Researcher: The target is a bacterial ArsR/SmtB family transcription factor: MKELLNYTAAINDEVRLQLLAFLHLHKKLCVCELCESFNMIQSRISRHLKILKNANLLISTRNKAYIYYEINYENKHINVFLSLINDFDLKLPKLKKIECKD

The starting nanobody, numbered sequentially, is: QVQLVESGGGSVQAGGSLRLSCAASGYTSSIKILGWFRQAPGKEREGVAALVKNSDTTYYADSVKGRFTVSLDNAKNTVYLQMNSLKPEDTALYYCAALLKLTPYPLSKSEVDYWGQGTQVTVSA

Here is the predicted structure of the unmutated complex.
Amino acid sequence: MKELLNYTAAINDEVRLQLLAFLHLHKKLCVCELCESFNMIQSRISRHLKILKNANLLISTRNKAYIYYEINYENKHINVFLSLINDFDLKLPKLKKIECKD
Amino acid sequence: QVQLVESGGGSVQAGGSLRLSCAASGYTSSIKILGWFRQAPGKEREGVAALVKNSDTTYYADSVKGRFTVSLDNAKNTVYLQMNSLKPEDTALYYCAALLKLTPYPLSKSEVDYWGQGTQVTVSA
């Protein structure tokens, strides 16, 4: 029961639902790309990403100066949440691709 | 259920242009991605272009990038394929496709939930 409550708390936010759908659609993205795409400052986006990561819905990797996020497909519950999000008409921003390499 | 009806196919000389239309009807609120596939005689059906309905994100096969443009009129539930600089190798039966799930692979035929009947495009040298 506690694990389920942690998942529901993590997704009880429109931006976090959008981030899940967005990362499912566009795969691995860096924080800068997410900031530009969502038109949000880094501290706000990073807070949302950390909440999702702490709930095991995202994983992060560091490549030099950049932190990348992607859906944690190894989580056995992730497809249930993605399917639930898919059943609703969630509006997503357009990807603003930024070259996030060294 | 979703139904897809293509139109706009025809014959054109190389270098010409055509605009395909696909009107979606039925339970269109379930559609997440609309796209175009094509099948030349003796070849497998391949993805050409796709558009994510709620984000204006588009995908194109490398063979058509810069020549084809996919667009959507949400009010009419109609997806378009503007095909410019047509080549004989673009000759194929073009299918409208609807996907009910978001996916990073919208040009994969295995992700398609509904197909149209197809419209023929013939490009002569």

Modeller: All structures and outcomes here are computed predictions, with no experimental confirmation.

Researcher: The first mutant changes binder Thr57, which rests against target His26, to Asp. Is it predicted to be at least as good as the start?

Modeller: Yes, it surpasses it and becomes the current lead. Asp57 hydrogen-bonds to target His26 and the Leu95 backbone and touches Lys94, while binder Tyr59 loses its bond to the target's Leu25 backbone. An acid probably suits this histidine and lysine patch.

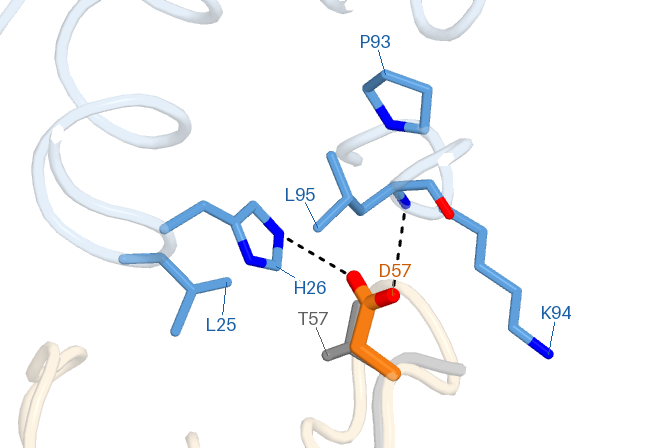
Thr57 to Asp near target His26, Lys94 and Leu95, with the old side chain gray, the new orange and target residues blue. In every panel, a dashed line is a polar contact in that particular model; the text counts only contacts that most of the models share.

Researcher: Next come Asn54 to Pro and Leu102 to Phe. Asn54 hydrogen-bonds to target Asp89, and Leu102's backbone to target His24 and Asn86. Is this a better predicted binder?

Modeller: Yes, far better, and both edits carry forward. Pro54 touches target Lys91. Phe102 keeps the backbone bonds and adds contact with target Ala21 and Leu92, though binder Leu100 loses its backbone bond to target Asn86. The ring may fill a hydrophobic hollow, but either edit could be responsible.

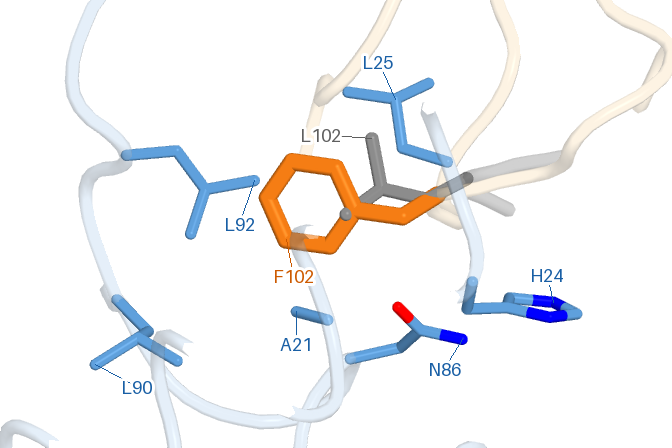
Leu102 to Phe near target Ala21, His24, Asn86 and Leu92.

Researcher: Binder Lys32 lies against target Asn86 and hydrogen-bonds to the Asn86 and Phe88 backbones. Is predicted binding worse after Lys32 to Gly?

Modeller: Yes, far worse, and no reliable pose emerges. Glycine has no side chain to make those bonds, which probably explains it.

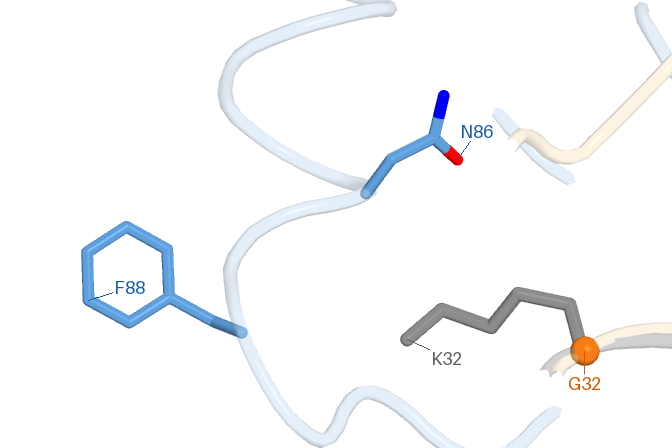
Lys32 to Gly, overlaid on the earlier pose, by target Asn86 and Phe88.

Researcher: In the current lead, Asp57 bonds to target His26 and Leu95 and forms a salt bridge with Lys94. Does Asp57 to Tyr at least match it?

Modeller: No, it is predicted to fall far short. Its placement is uncertain, but a bulky neutral ring cannot supply that salt bridge.

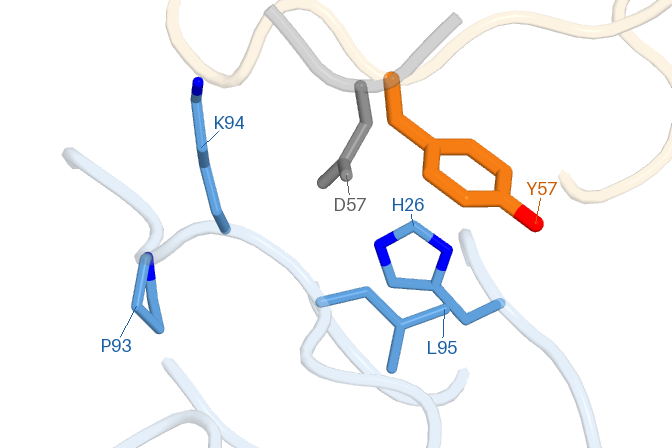
Asp57 to Tyr near target His26, Lys94 and Leu95.

Researcher: Does Lys32 to Arg, at the contact with target Asn86 and Phe88, make a better binder?

Modeller: No, a much poorer one in the prediction. Arginine keeps both backbone bonds but loses the packing against target Asn86. Lysine's particular fit seems to matter beyond its charge.

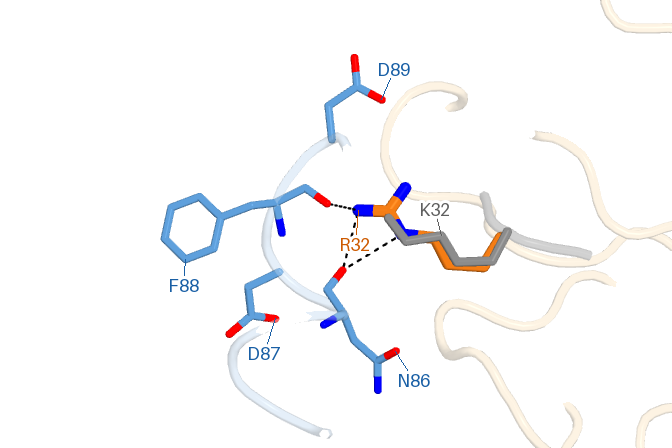
Lys32 to Arg near target Asn86 and Phe88.

Researcher: Take Asp57 to Thr with Phe102 to Leu. Asp57 holds target His26, Lys94 and Leu95, and the ring meets target Ala21 and Leu92. Is this mutant worse?

Modeller: Yes, modelled binding is far worse. Thr57 only grazes its partners, and Leu102 keeps just the backbone bonds. New contacts from binder Pro54 to target Leu92 and binder Leu100 to target Asn86 apparently cannot compensate, though the two reversions' costs cannot be separated.

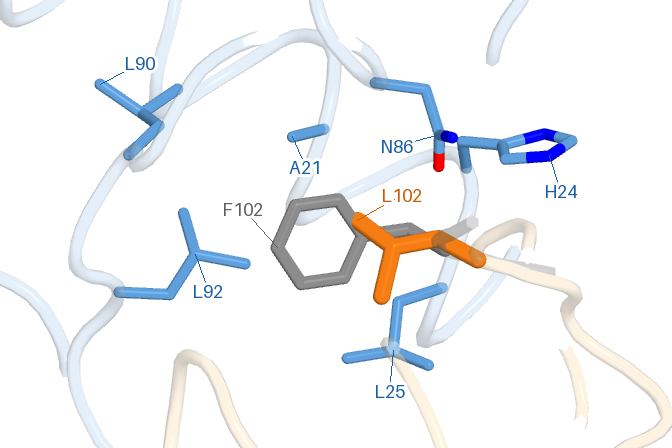
Phe102 to Leu near target Ala21 and Leu92.

Researcher: Binder Pro104 sits against target His24 and Lys27. Does Pro104 to Leu keep up with the current lead?

Modeller: No, it is predicted to trail far behind, without a settled pose. Proline's rigidity may shape the CDR3 loop.

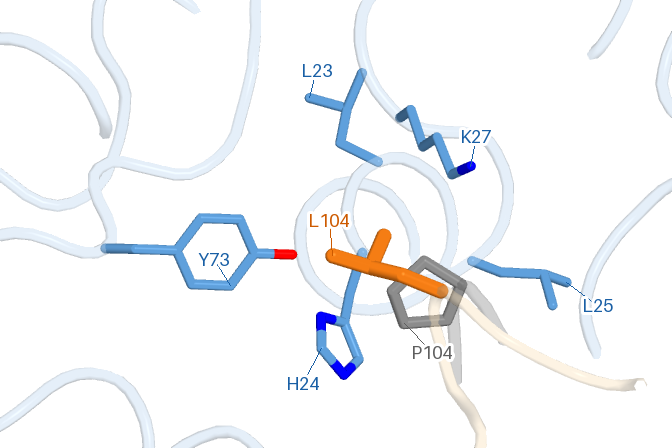
Pro104 to Leu, overlaid on the earlier pose, by target His24 and Lys27.

Researcher: Binder Lys101 leans on target Asn86. Is Lys101 to Asn an improvement?

Modeller: No, expected binding is much poorer, and the placement is unreliable. Asparagine may be too short to preserve that packing.

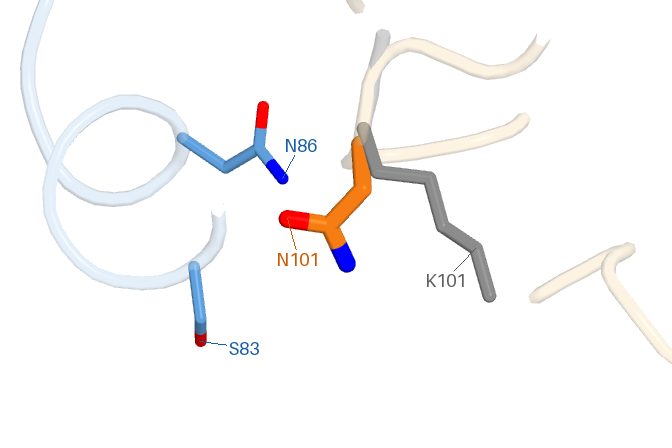
Lys101 to Asn, overlaid on the earlier pose, by target Ser83 and Asn86.

Researcher: Binder Asp57 and Tyr59 both hydrogen-bond to target His26. Does Asp57 to Glu with Tyr59 to Gly weaken predicted binding?

Modeller: Yes, greatly, leaving no dependable pose. Glutamate keeps the charge but may overreach, and glycine may loosen the backbone. Either could be the cause.

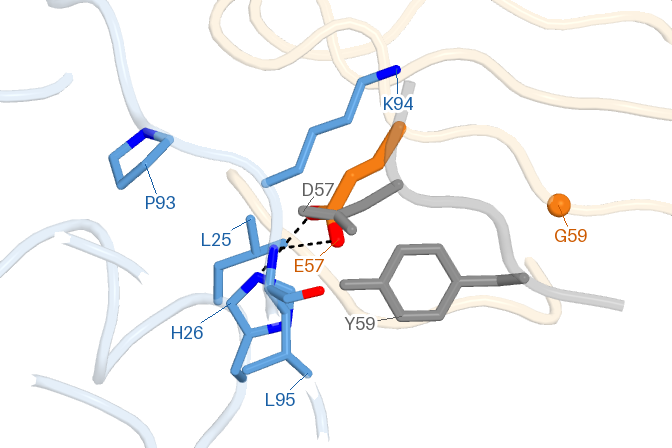
Asp57 to Glu and Tyr59 to Gly near target His26 and Lys94.

Researcher: Binder Leu100 skims target Asn86, while Phe102 nestles against target Ala21 and Leu92. Is Leu100 to Glu with Phe102 to Ala at least as good as the current lead?

Modeller: No, it is predicted to fall far short, with no clear binding geometry. Losing the ring is a plausible cause, but so is the added charge.

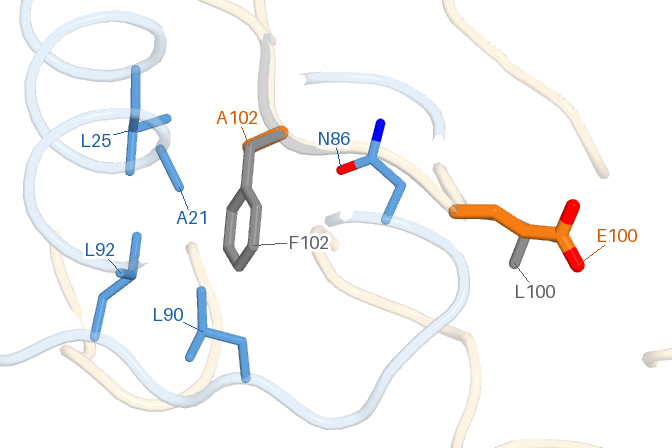
Leu100 to Glu and Phe102 to Ala, overlaid on the earlier pose, by target Ala21, Asn86 and Leu92.

Researcher: Binder Ser55 touches target Lys94, Asp57's salt-bridge partner. Is Ser55 to Tyr with Asp57 to Tyr better?

Modeller: No, far poorer by prediction. Tyr55 meets target Leu25, Leu90 and Leu92, Tyr57 meets target Leu25 and His26, and both bond to the target's backbone. However, the salt bridge goes, as do binder Lys32's bond to target Phe88 and binder Phe102's contact with target Ala21. The new packing seems a poor trade.

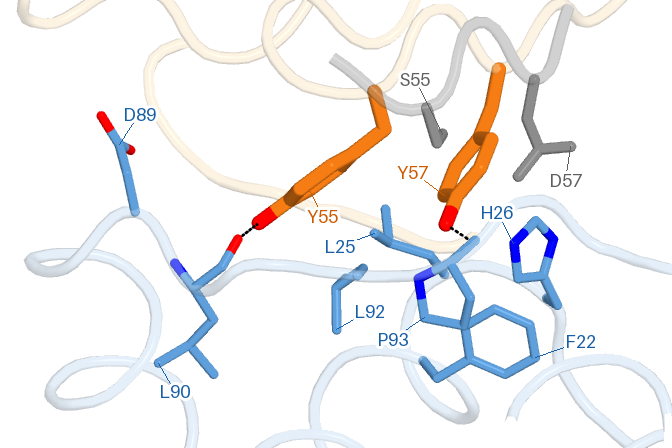
Ser55 to Tyr and Asp57 to Tyr near target Leu25, His26, Leu90 and Leu92.

Researcher: Binder Pro54 contacts target Lys91, and binder Thr103 brushes target His24 and Leu25. Is Pro54 to Phe with Thr103 to Trp worse?

Modeller: Yes, computed binding drops sharply. The large rings might crowd the interface, but there is no trustworthy pose to show it.

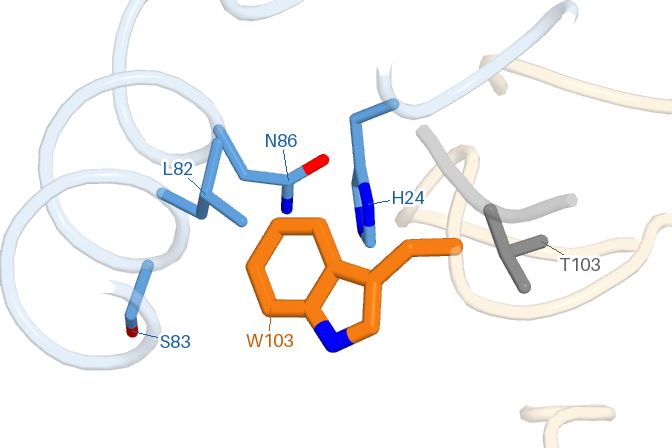
Thr103 to Trp near target His24, Leu82 and Asn86.

Researcher: Binder Tyr59 bonds to target His26, and binder Lys101 touches target Asn86. Does Tyr59 to Thr with Lys101 to Phe measure up to the current lead?

Modeller: No, it is predicted to be far weaker, with its pose unresolved. That fits a need for Lys101, without isolating it.

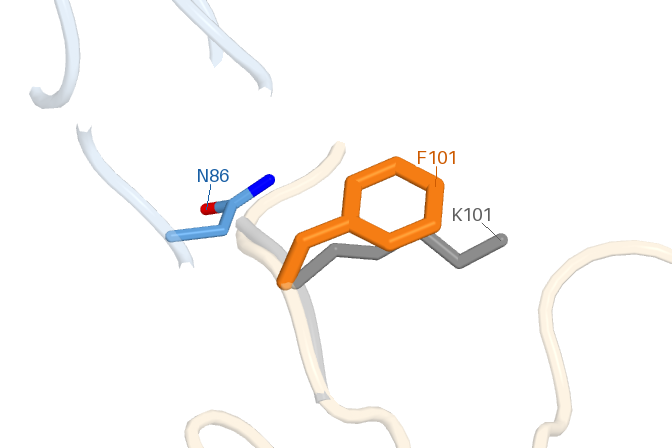
Lys101 to Phe, overlaid on the earlier pose, by target Asn86.

Researcher: Consider Asp57 to Tyr, facing target His26 and Lys94, with Pro104 to Ile, facing target His24 and Lys27. Is that better?

Modeller: No, it is a much poorer predicted binder and cannot be placed reliably. Tyr57 alone is already very costly, so this says little about isoleucine.

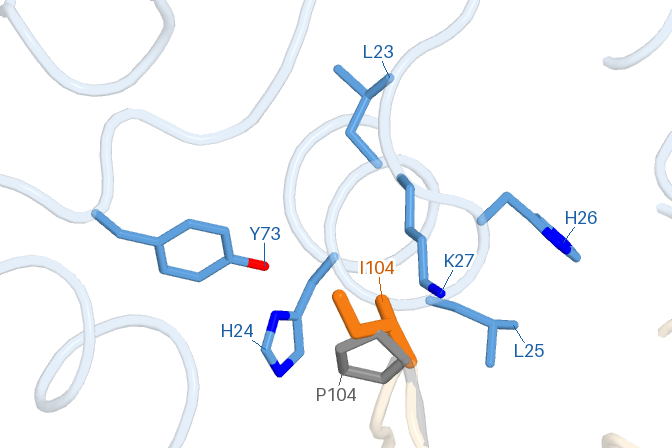
Pro104 to Ile, overlaid on the earlier pose, by target His24 and Lys27.

Researcher: Pro54 to Ser and Tyr59 to Gln replace residues contacting target Lys91 and His26, respectively. Is this mutant worse?

Modeller: No, it is predicted to bind better and becomes the current lead. Ser54 still touches target Lys91 and adds a hydrogen bond to the Leu92 backbone. Gln59 makes no lasting contact, while binder Tyr105 gains a backbone bond to target Lys27. Serine can donate hydrogen bonds, unlike proline, which may help, but neither edit is isolated.

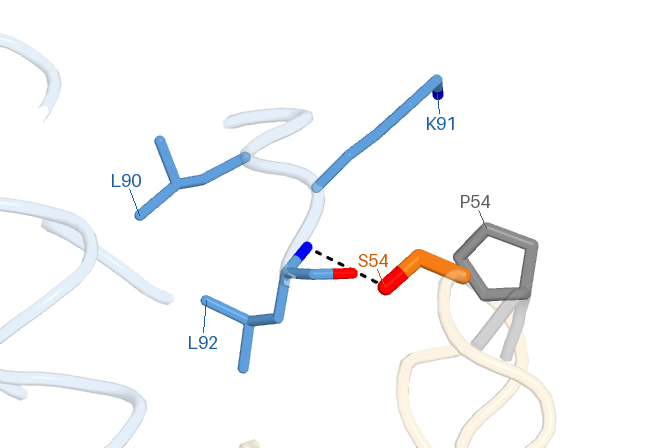
Pro54 to Ser near target Lys91 and Leu92.

Researcher: Alongside Ser54's contacts with target Lys91 and Leu92, binder Ser55 now grazes target Leu92 through Lys94. Does Ser54 to Asp with Ser55 to Tyr at least equal the current lead?

Modeller: No, predicted binding falls far short, with no convincing pose. An acid near target Asp89, or the added bulk, might be responsible.

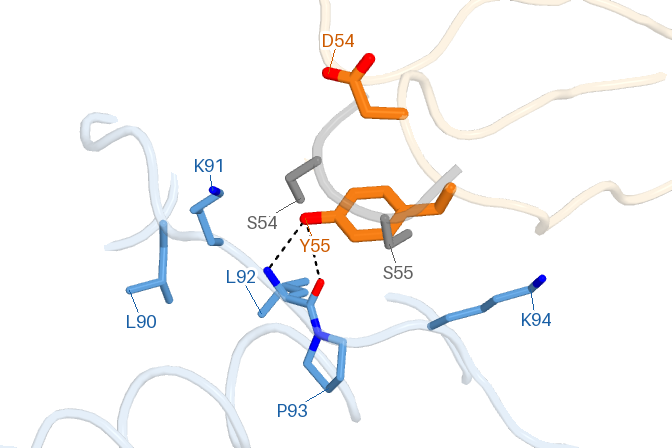
Ser54 to Asp and Ser55 to Tyr near target Lys91, Leu92 and Lys94.

Researcher: Which design is best overall?

Modeller: The one carrying Asn54 to Ser, Thr57 to Asp, Tyr59 to Gln and Leu102 to Phe. It has a confidently modelled interface and is predicted to bind far better than the start: QVQLVESGGGSVQAGGSLRLSCAASGYTSSIKILGWFRQAPGKEREGVAALVKSSDDTQYADSVKGRFTVSLDNAKNTVYLQMNSLKPEDTALYYCAALLKFTPYPLSKSEVDYWGQGTQVTVSA

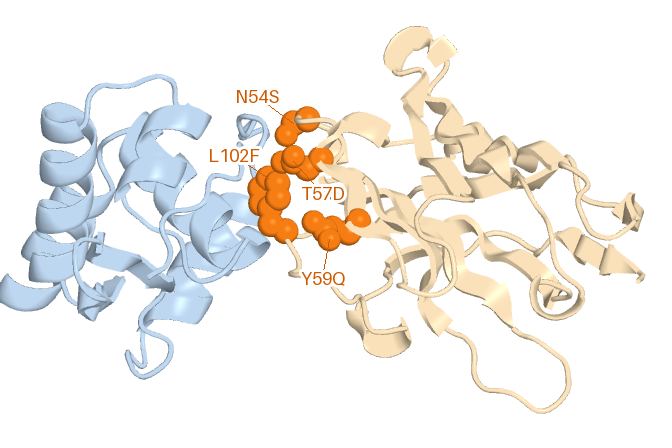
The final complex, with the target pale blue, the binder pale orange and side chains that differ from the start as orange spheres.

Researcher: What does this target want from a binder?

Modeller: The predictions favor a short acid at binder position 57, facing target His26, Lys94 and Leu95, and lysine at binder position 32, reaching the target backbone at Asn86 and Phe88. In CDR3 they favor Lys101 against target Asn86 and a rigid Pro104 against target His24 and Lys27.

On the evidence of paired edits, they also favor an aromatic Phe102 against target Ala21 and Leu92, and a small hydrogen-bonding residue at binder position 54. Binder Tyr59 appears dispensable.

They argue against tyrosine at 57, combinations that put large rings at 54, 55 or 103, and assuming that a like-charged swap such as Lys32 to Arg is harmless.